Our target was an archaeal HEPN domain-containing protein: MWEEIERHLRLAEEELSSAHILLKNNKLRDAISRAYYSMFHAAKALLLTKDIKPRKHSGVVKMFGLYFVTEGFIEELYAKALNKAFVLRSRADYDIYYQPTHEEAEELVESAEAFLDRVKKALEMIKNEGKSP

We started from this 94-residue minibinder: DNGMKFVPIYVNVRGKNLQAIILIDKNAIWVMLIDIDADDEEEGEMIAVTPEERRQLGRPLRELERAMDDPNTTKDEMREAVRKFLDKLLEIRQ

Structure prediction before any mutation:
């Protein structure tokens, strides 16, 4: 379990690093997609502490909100960030007319960084106490 | 945000418990619907609202935009605005 969790966190970090590089190079659609995948892997890492393994992207988004946010373990702003990233990634991948602004992409990348930091803190609390927040 | 409006909310529409995620800007309306009661093998439904559908939405869309713009909108008021919007959108798409 914790080996898988740590692998997802490493993937989340790699995706976030890629998002920053893409943002710096004005590849805004790609930066949005990488920011989403950073959050996606971070959310999966946290879900593994409850043995929840959704097969679909919307399953990850749904279960993160239901198991960690609506019950008060994680602040609502992080569910909002993940929800926004999910929709923007879908738009960036499939809407040929979508042209995000630099500000939109930058805000999402910053949200992904904050999201990953928040998940890391939650995972440390769970690991140290042997029980979820 | 230059007109980008965003709301995630839990809402019941036509008997289904949904997590609705709505993004509106001057160029597009995107709606993601995730059935809370569906099993984990079903992907959520992504709706890219067409310009024709946007024109047909009328009052429900205007009321939703007002609710999203008003910092005093309560969660219940937002839920009802989203419910009416989604009900109309789904009617148009049938």
């Amino acid at each position: 379990m914790w080996e898988e969790i740590e692998r997802h966190l490493r993937l989340a970090e790699e995706e976030l690093s890629s998002a920053h590089i893409l943002l710096k190079n004005n590849k805004l659609r790609d930066a949005i997609s990488r920011a989403y995948y950073s959050m996606f892997h971070a959310a999966k890492a946290l879900l593994l502490t409850k043995d929840i393994k959704p097969r679909k992207h919307s399953g990850v988004v749904k279960m993160f909100g239901l198991y960690f946010v609506t019950e008060g373990f994680i602040e609502e702003l992080y569910a909002k960030a993940l929800n926004k990233a999910f929709v923007l990634r879908s738009r960036a991948d499939y809407d040929i007319y979508y042209q995000p602004t630099h500000e939109e992409a930058e805000e999402l990348v910053e949200s992904a960084e904050a999201f990953l930091d928040r998940v890391k803190k939650a995972l440390e609390m769970i690991k140290n106490e042997g029980k979820s927040p | 945000d230059n007109g980008m409006k965003f709301v995630p909310i839990y809402v019941n529409v036509r008997g289904k418990n949904l997590q609705a995620i709505i993004l509106i800007d001057k160029n597009a309306i995107w709606v993601m619907l995730i059935d809370i009661d569906a099993d984990d093998e079903e992907e959520g439904e992504m709706i890219a609202v067409t310009p024709e559908e946007r024109r047909q939405l009328g009052r429900p869309l205007r009321e939703l935009e007002r609710a999203m713009d008003d910092p005093n909108t309560t969660k219940d008021e937002m839920r009802e605005a989203v419910r009416k919007f989604l009900d109309k959108l789904l009617e148009i798409r049938q």

The site was mostly helical. Along one target helix, Lys80, Asn83, Lys84, Phe86, Val87, Leu88 and Arg91 met the binder's strands. Beside it, target Ser58, Val61 and Lys62, with the loop around Arg55, met the binder's third strand and the acidic loop that followed. All the structures and effects here came from a computational model, so they are plausible predictions that no experiment has checked.

We begin with E43Y, which underperformed the starting design in silico. The binder's loop residue Glu43 had hydrogen-bonded to the backbone of target His57 and Ser58. Tyrosine found no lasting partner, and binder Glu41 lost its salt bridge to target Arg55. The starting design remained the current lead.

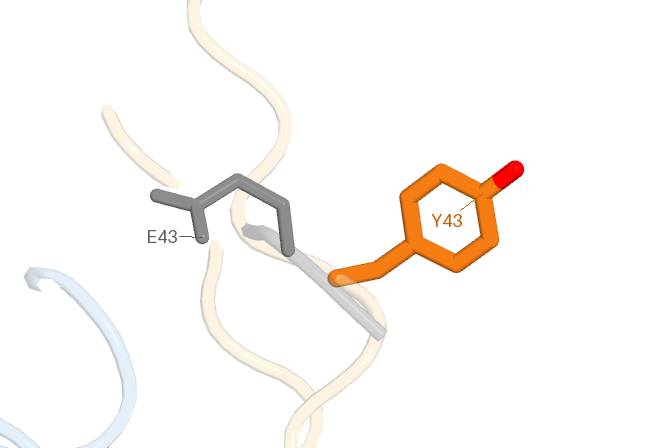
E43Y, with the old binder overlaid on the new pose, the old side chain gray and the new orange; target residues, blue in close-ups, are too distant to appear. Dashes in these pictures mark polar contacts in a single prediction; the description keeps to bonds found in a majority of the models.

I21N was predicted to be strongly beneficial and became the current lead. On the binder's second strand, isoleucine had rested against target Asn83 and Val87. Asparagine gave up Val87 but added a hydrogen bond to Asn83, suggesting that this target amide preferred a compact polar neighbor.

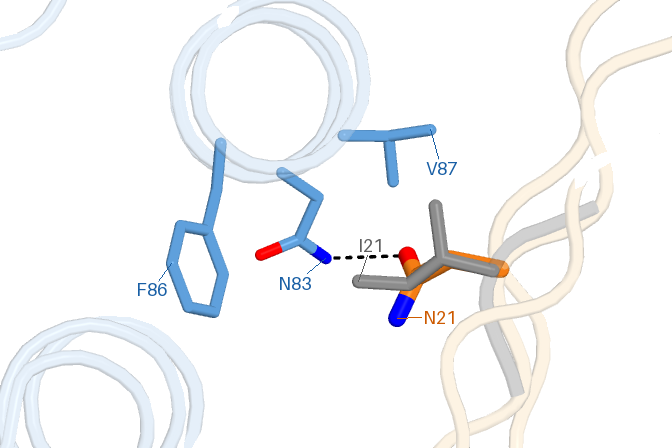
I21N beside target Asn83, Phe86 and Val87.

D40Q was predicted to be neutral and was set aside. The loop aspartate had only grazed the target, while glutamine settled against target Pro54 and Met63. Extra contact at this edge brought no evident reward.

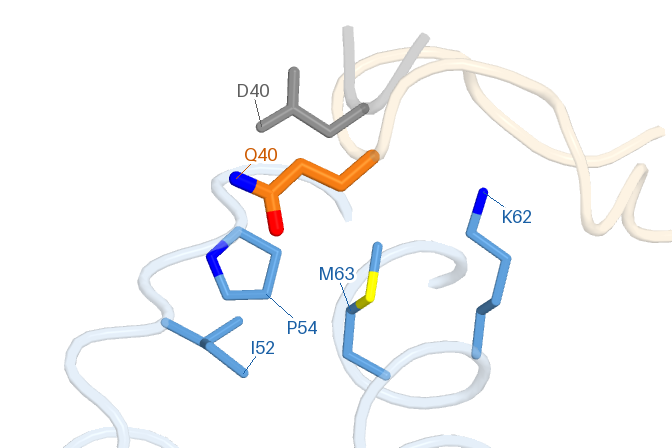
D40Q with target Ile52, Pro54, Lys62 and Met63.

F6Q gave a much poorer predicted binder than the current lead. From the binder's first strand, Phe6 had spread across target Lys80, Asn83, Lys84 and Val87. Glutamine kept only Lys84, and the hydrogen bond from binder Asn21 disappeared too. The broad ring probably suited the valine and the hydrocarbon stems of the lysines.

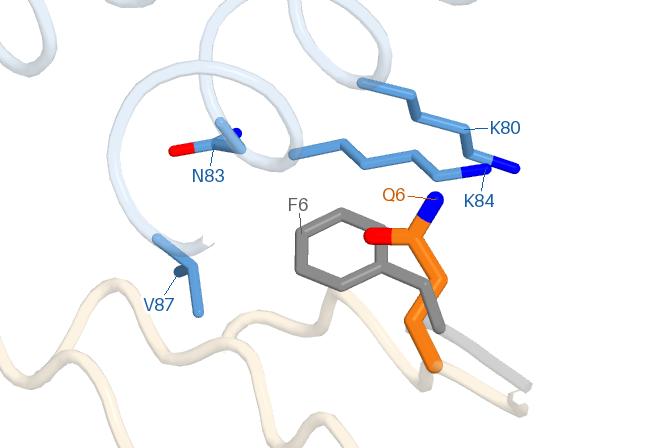
F6Q among target Lys80, Asn83, Lys84 and Val87.

Next came A38D, predicted to be deleterious. This loop position held target Lys62 through a backbone hydrogen bond both before and after. Binder Ile34 slipped off target Val61, but the local contacts offered no clear explanation.

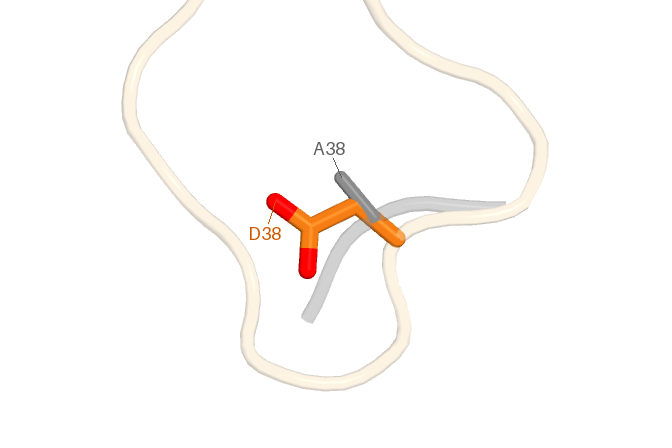
A38D, with no target residue near enough to draw.

The A28W variant underperformed in silico. On the third strand, alanine had scarcely reached target Arg91, whereas tryptophan lay against it. Meanwhile binder Trp30 lost target Ser90, so the added bulk may have disturbed its neighbor.

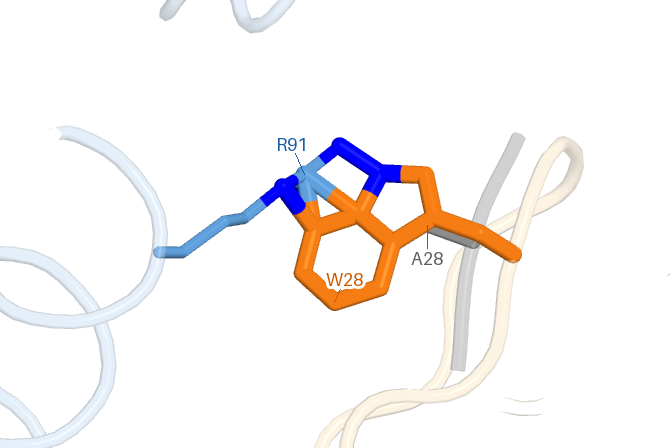
A28W next to target Arg91.

For I34R, the prediction was strongly deleterious. Binder Ile34, on the third strand, had nestled against target Ser58, Val61 and Lys62. Arginine hydrogen-bonded to Ser58 but left Val61 and brought a positive charge close to Lys62. Repulsion and lost hydrophobic contact likely outweighed the new bond.

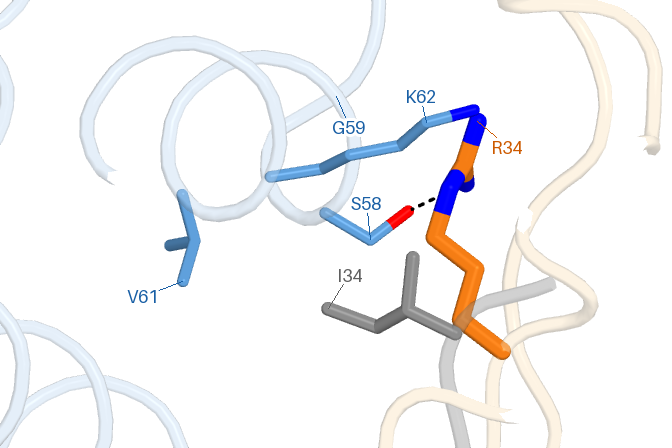
I34R with target Ser58, Gly59, Val61 and Lys62.

E43K, a charge reversal, was neutral in silico and was not kept. Lysine traded the hydrogen bond to target Ser58's backbone for contact with target Lys56. That bond therefore seemed dispensable, and its loss alone was unlikely to explain the earlier tyrosine result.

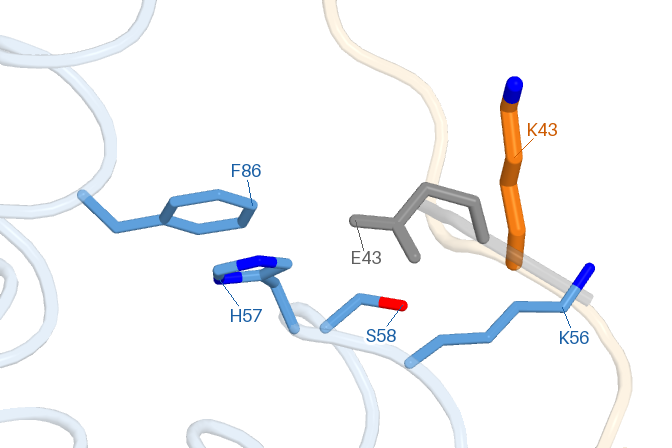
E43K with target Lys56, His57, Ser58 and Phe86.

Together, F6E and N21Q made a far poorer predicted binder. Binder Glu6 formed a salt bridge with target Lys84 but lost the ring's contacts with Lys80, Asn83 and Val87. Binder Gln21 touched target Asn83 and Val87 without the former hydrogen bond. Either mutation could have hurt, although F6Q had already suggested that the ring mattered.

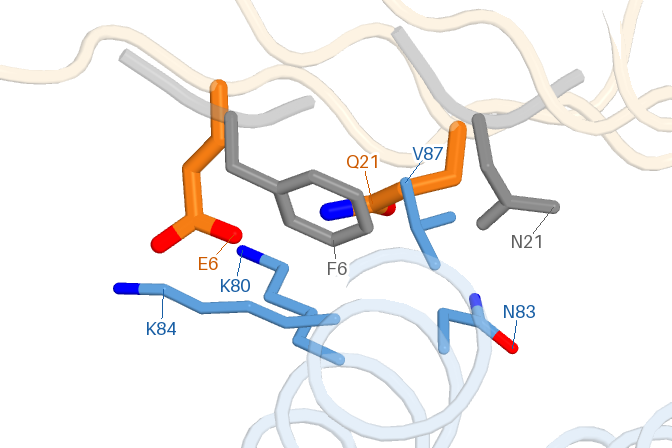
F6E and N21Q facing target Lys80, Asn83, Lys84 and Val87.

I36L with D40E roughly matched the current lead in silico, and neither was retained. In the binder's loop, Leu36 kept the backbone hydrogen bond to target Lys62 and added packing against Lys62 and Leu66. Binder Glu40, like the aspartate before it, stayed at the fringe of the interface.

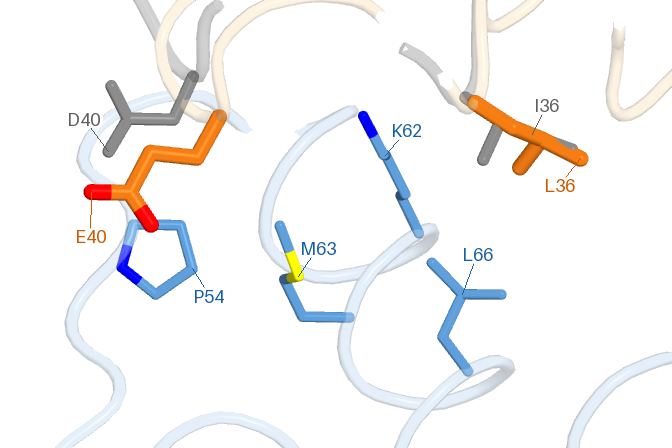
I36L and D40E with target Pro54, Lys62, Met63 and Leu66.

N21H underperformed by a wide margin in silico. Notice that histidine still touched target Asn83 and hydrogen-bonded to it, so these contacts did not explain the drop. Perhaps the larger, rigid ring fitted poorly where a small amide had been comfortable.

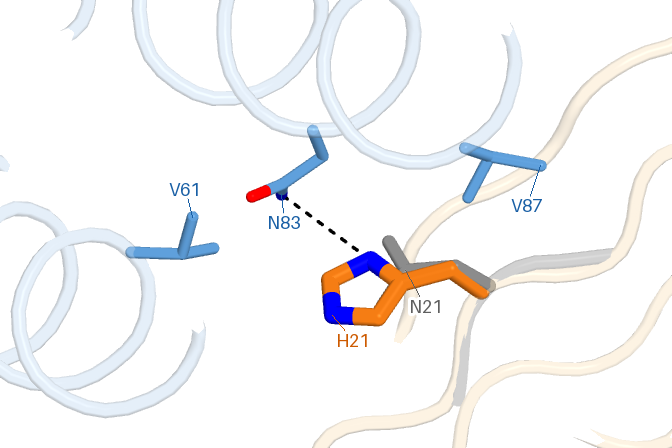
N21H near target Val61, Asn83 and Val87.

The pair I34H and E43Q was predicted to be strongly deleterious. Binder His34 hydrogen-bonded to the backbone of target Ser58 but lost Val61, while binder Gln43 exchanged its Ser58 bond for contact with target Lys56. Since E43K had made that exchange harmlessly, position 34 was the likelier cause, though this variant did not separate them.

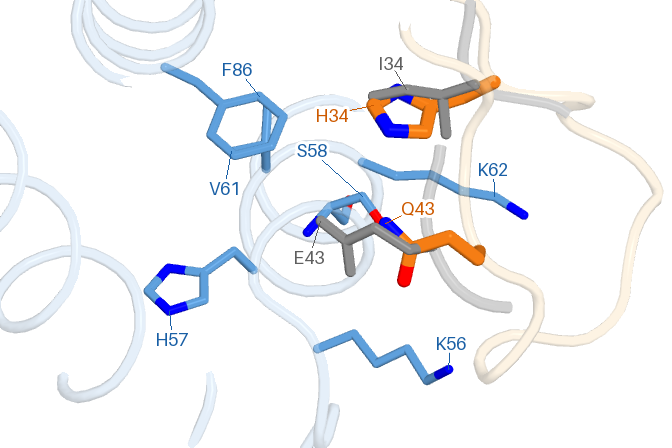
I34H and E43Q with target residues including Lys56, Ser58, Val61 and Lys62.

I36V made no appreciable predicted difference, and the current lead stood. Valine leaned on target Leu66, and the backbone hydrogen bond to target Lys62 vanished. This loop position appeared to tolerate different aliphatic side chains.

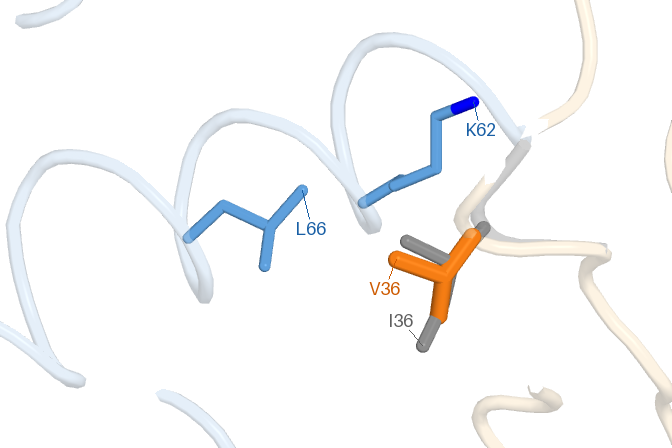
I36V beside target Lys62 and Leu66.

D1N combined with Q19L was predicted to be neutral and was not carried forward. The first mutation removed a negative charge near target Glu103 and Glu104. The second, on the second strand, removed a hydrogen bond to target Asn83. A gain and a loss may have canceled, or both may have mattered little.

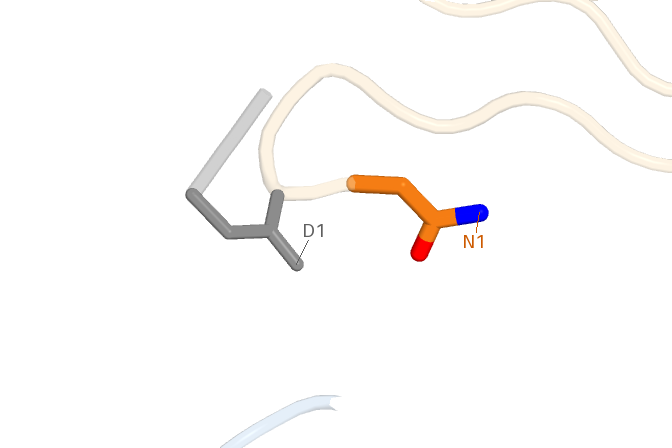
D1N, with the old binder overlaid on the new pose and no target residue close enough to show.

D25V produced a poorer predicted binder. Asp25, on the binder's second strand, had formed a salt bridge with target Arg91, which valine only brushed. Losing that charge pairing was the simplest explanation.

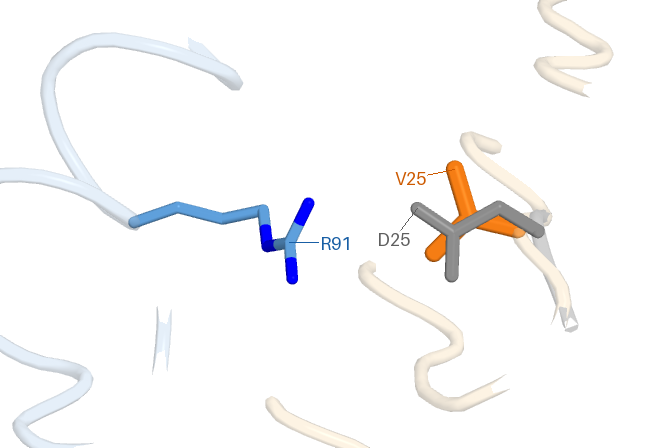
D25V opposite target Arg91.

N21S outperformed the current lead in silico and replaced it. Serine kept the hydrogen bond to target Asn83 without pressing against that residue, and binder Pro8 regained contact with it. Alongside the isoleucine, glutamine and histidine variants, this suggested that position 21 worked best when both polar and small.

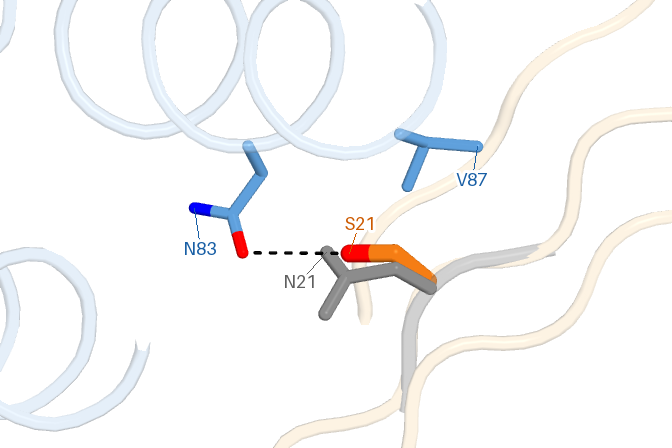
N21S with target Asn83 and Val87.

P8Y together with E42D was predicted to be beneficial, and this variant became the current lead. On the binder's first strand, Pro8 had touched target Lys80 and Asn83; tyrosine extended that reach to Glu76 and Ala79. In the loop, binder Asp42 made a backbone hydrogen bond to target Ser58, which glutamate had hardly reached. Binder Glu43 gained such a bond too, while Gly44 lost its own. Wider helix coverage, a resettled loop or both could have helped.

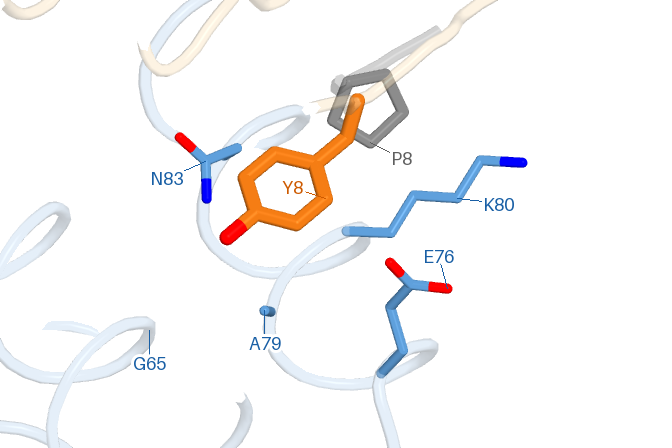
P8Y with target Gly65, Glu76, Ala79, Lys80 and Asn83.

E43D came out neutral in silico, leaving the current lead in place. The shorter acid preserved the packing and salt bridge with target Lys56, and lost the backbone hydrogen bond to target Ser58 at no apparent cost.

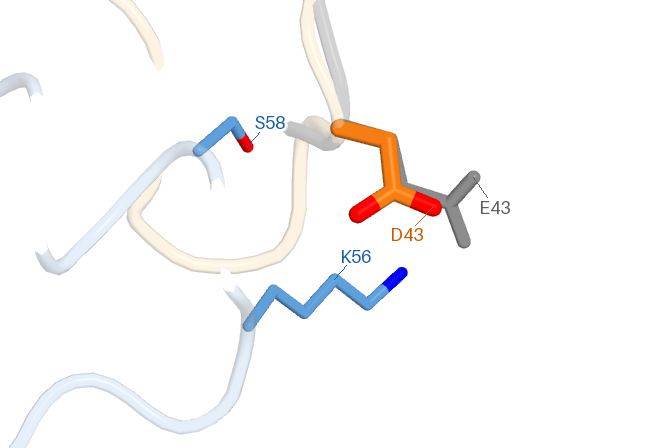
E43D beside target Lys56 and Ser58.

M32V with E41Q was predicted to be deleterious. On the binder's third strand, Met32 had spanned target Asn83, Phe86 and Val87, and the shorter valine no longer reached Asn83. Binder Gln19 also lost its hydrogen bond to that residue, and binder Met46 lost target Val87. Loop position 41 remained marginal, so suspicion fell on M32V, although it was never tested alone.

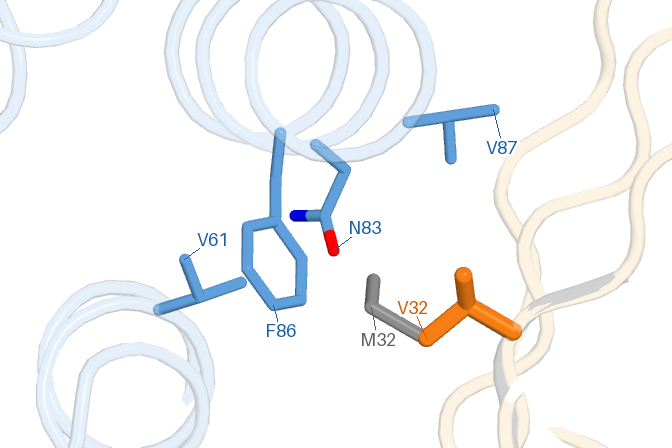
M32V with target Val61, Asn83, Phe86 and Val87.

The best design overall thus carried P8Y, I21S (by way of asparagine) and E42D. It far outperformed the start in silico, with a confidently predicted interface.

Here is its sequence: DNGMKFVYIYVNVRGKNLQASILIDKNAIWVMLIDIDADDEDEGEMIAVTPEERRQLGRPLRELERAMDDPNTTKDEMREAVRKFLDKLLEIRQ

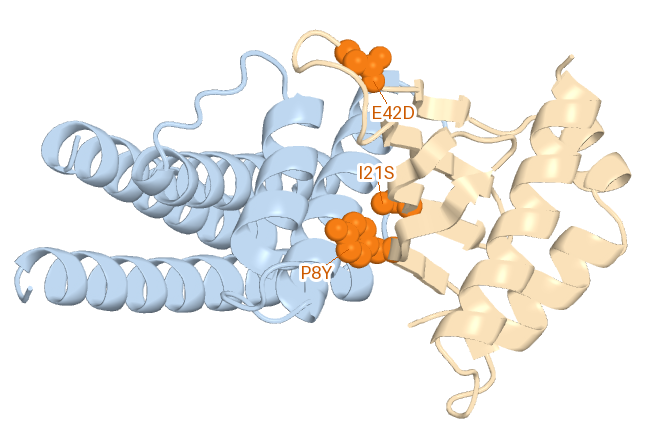
The final complex, with the target pale blue, the binder pale orange and the side chains that differ from the start as orange spheres.

So what did this target want from a binder? The predictions favored a small polar side chain at binder position 21, with serine the best tried, hydrogen-bonding to target Asn83. Around it they favored hydrophobic cover from the binder: an aromatic ring at 6 over target Lys80, Lys84 and Val87, isoleucine at 34 against target Ser58 and Lys62, and probably a long methionine at 32 by target Phe86. They also favored an acid at binder position 25 to pair with target Arg91. Binder Tyr8 and Asp42 were supported only as a pair, while loop positions 36, 40 and 43 allowed some freedom.

On the binder, the predictions argued against removing the ring at 6 or the acid at 25, against bulk at 21 or 28, and against positive charge at 34, aspartate at 38 or tyrosine at 43. A new hydrogen bond or salt bridge did not rescue the variants that gave up close packing at positions 6 and 34.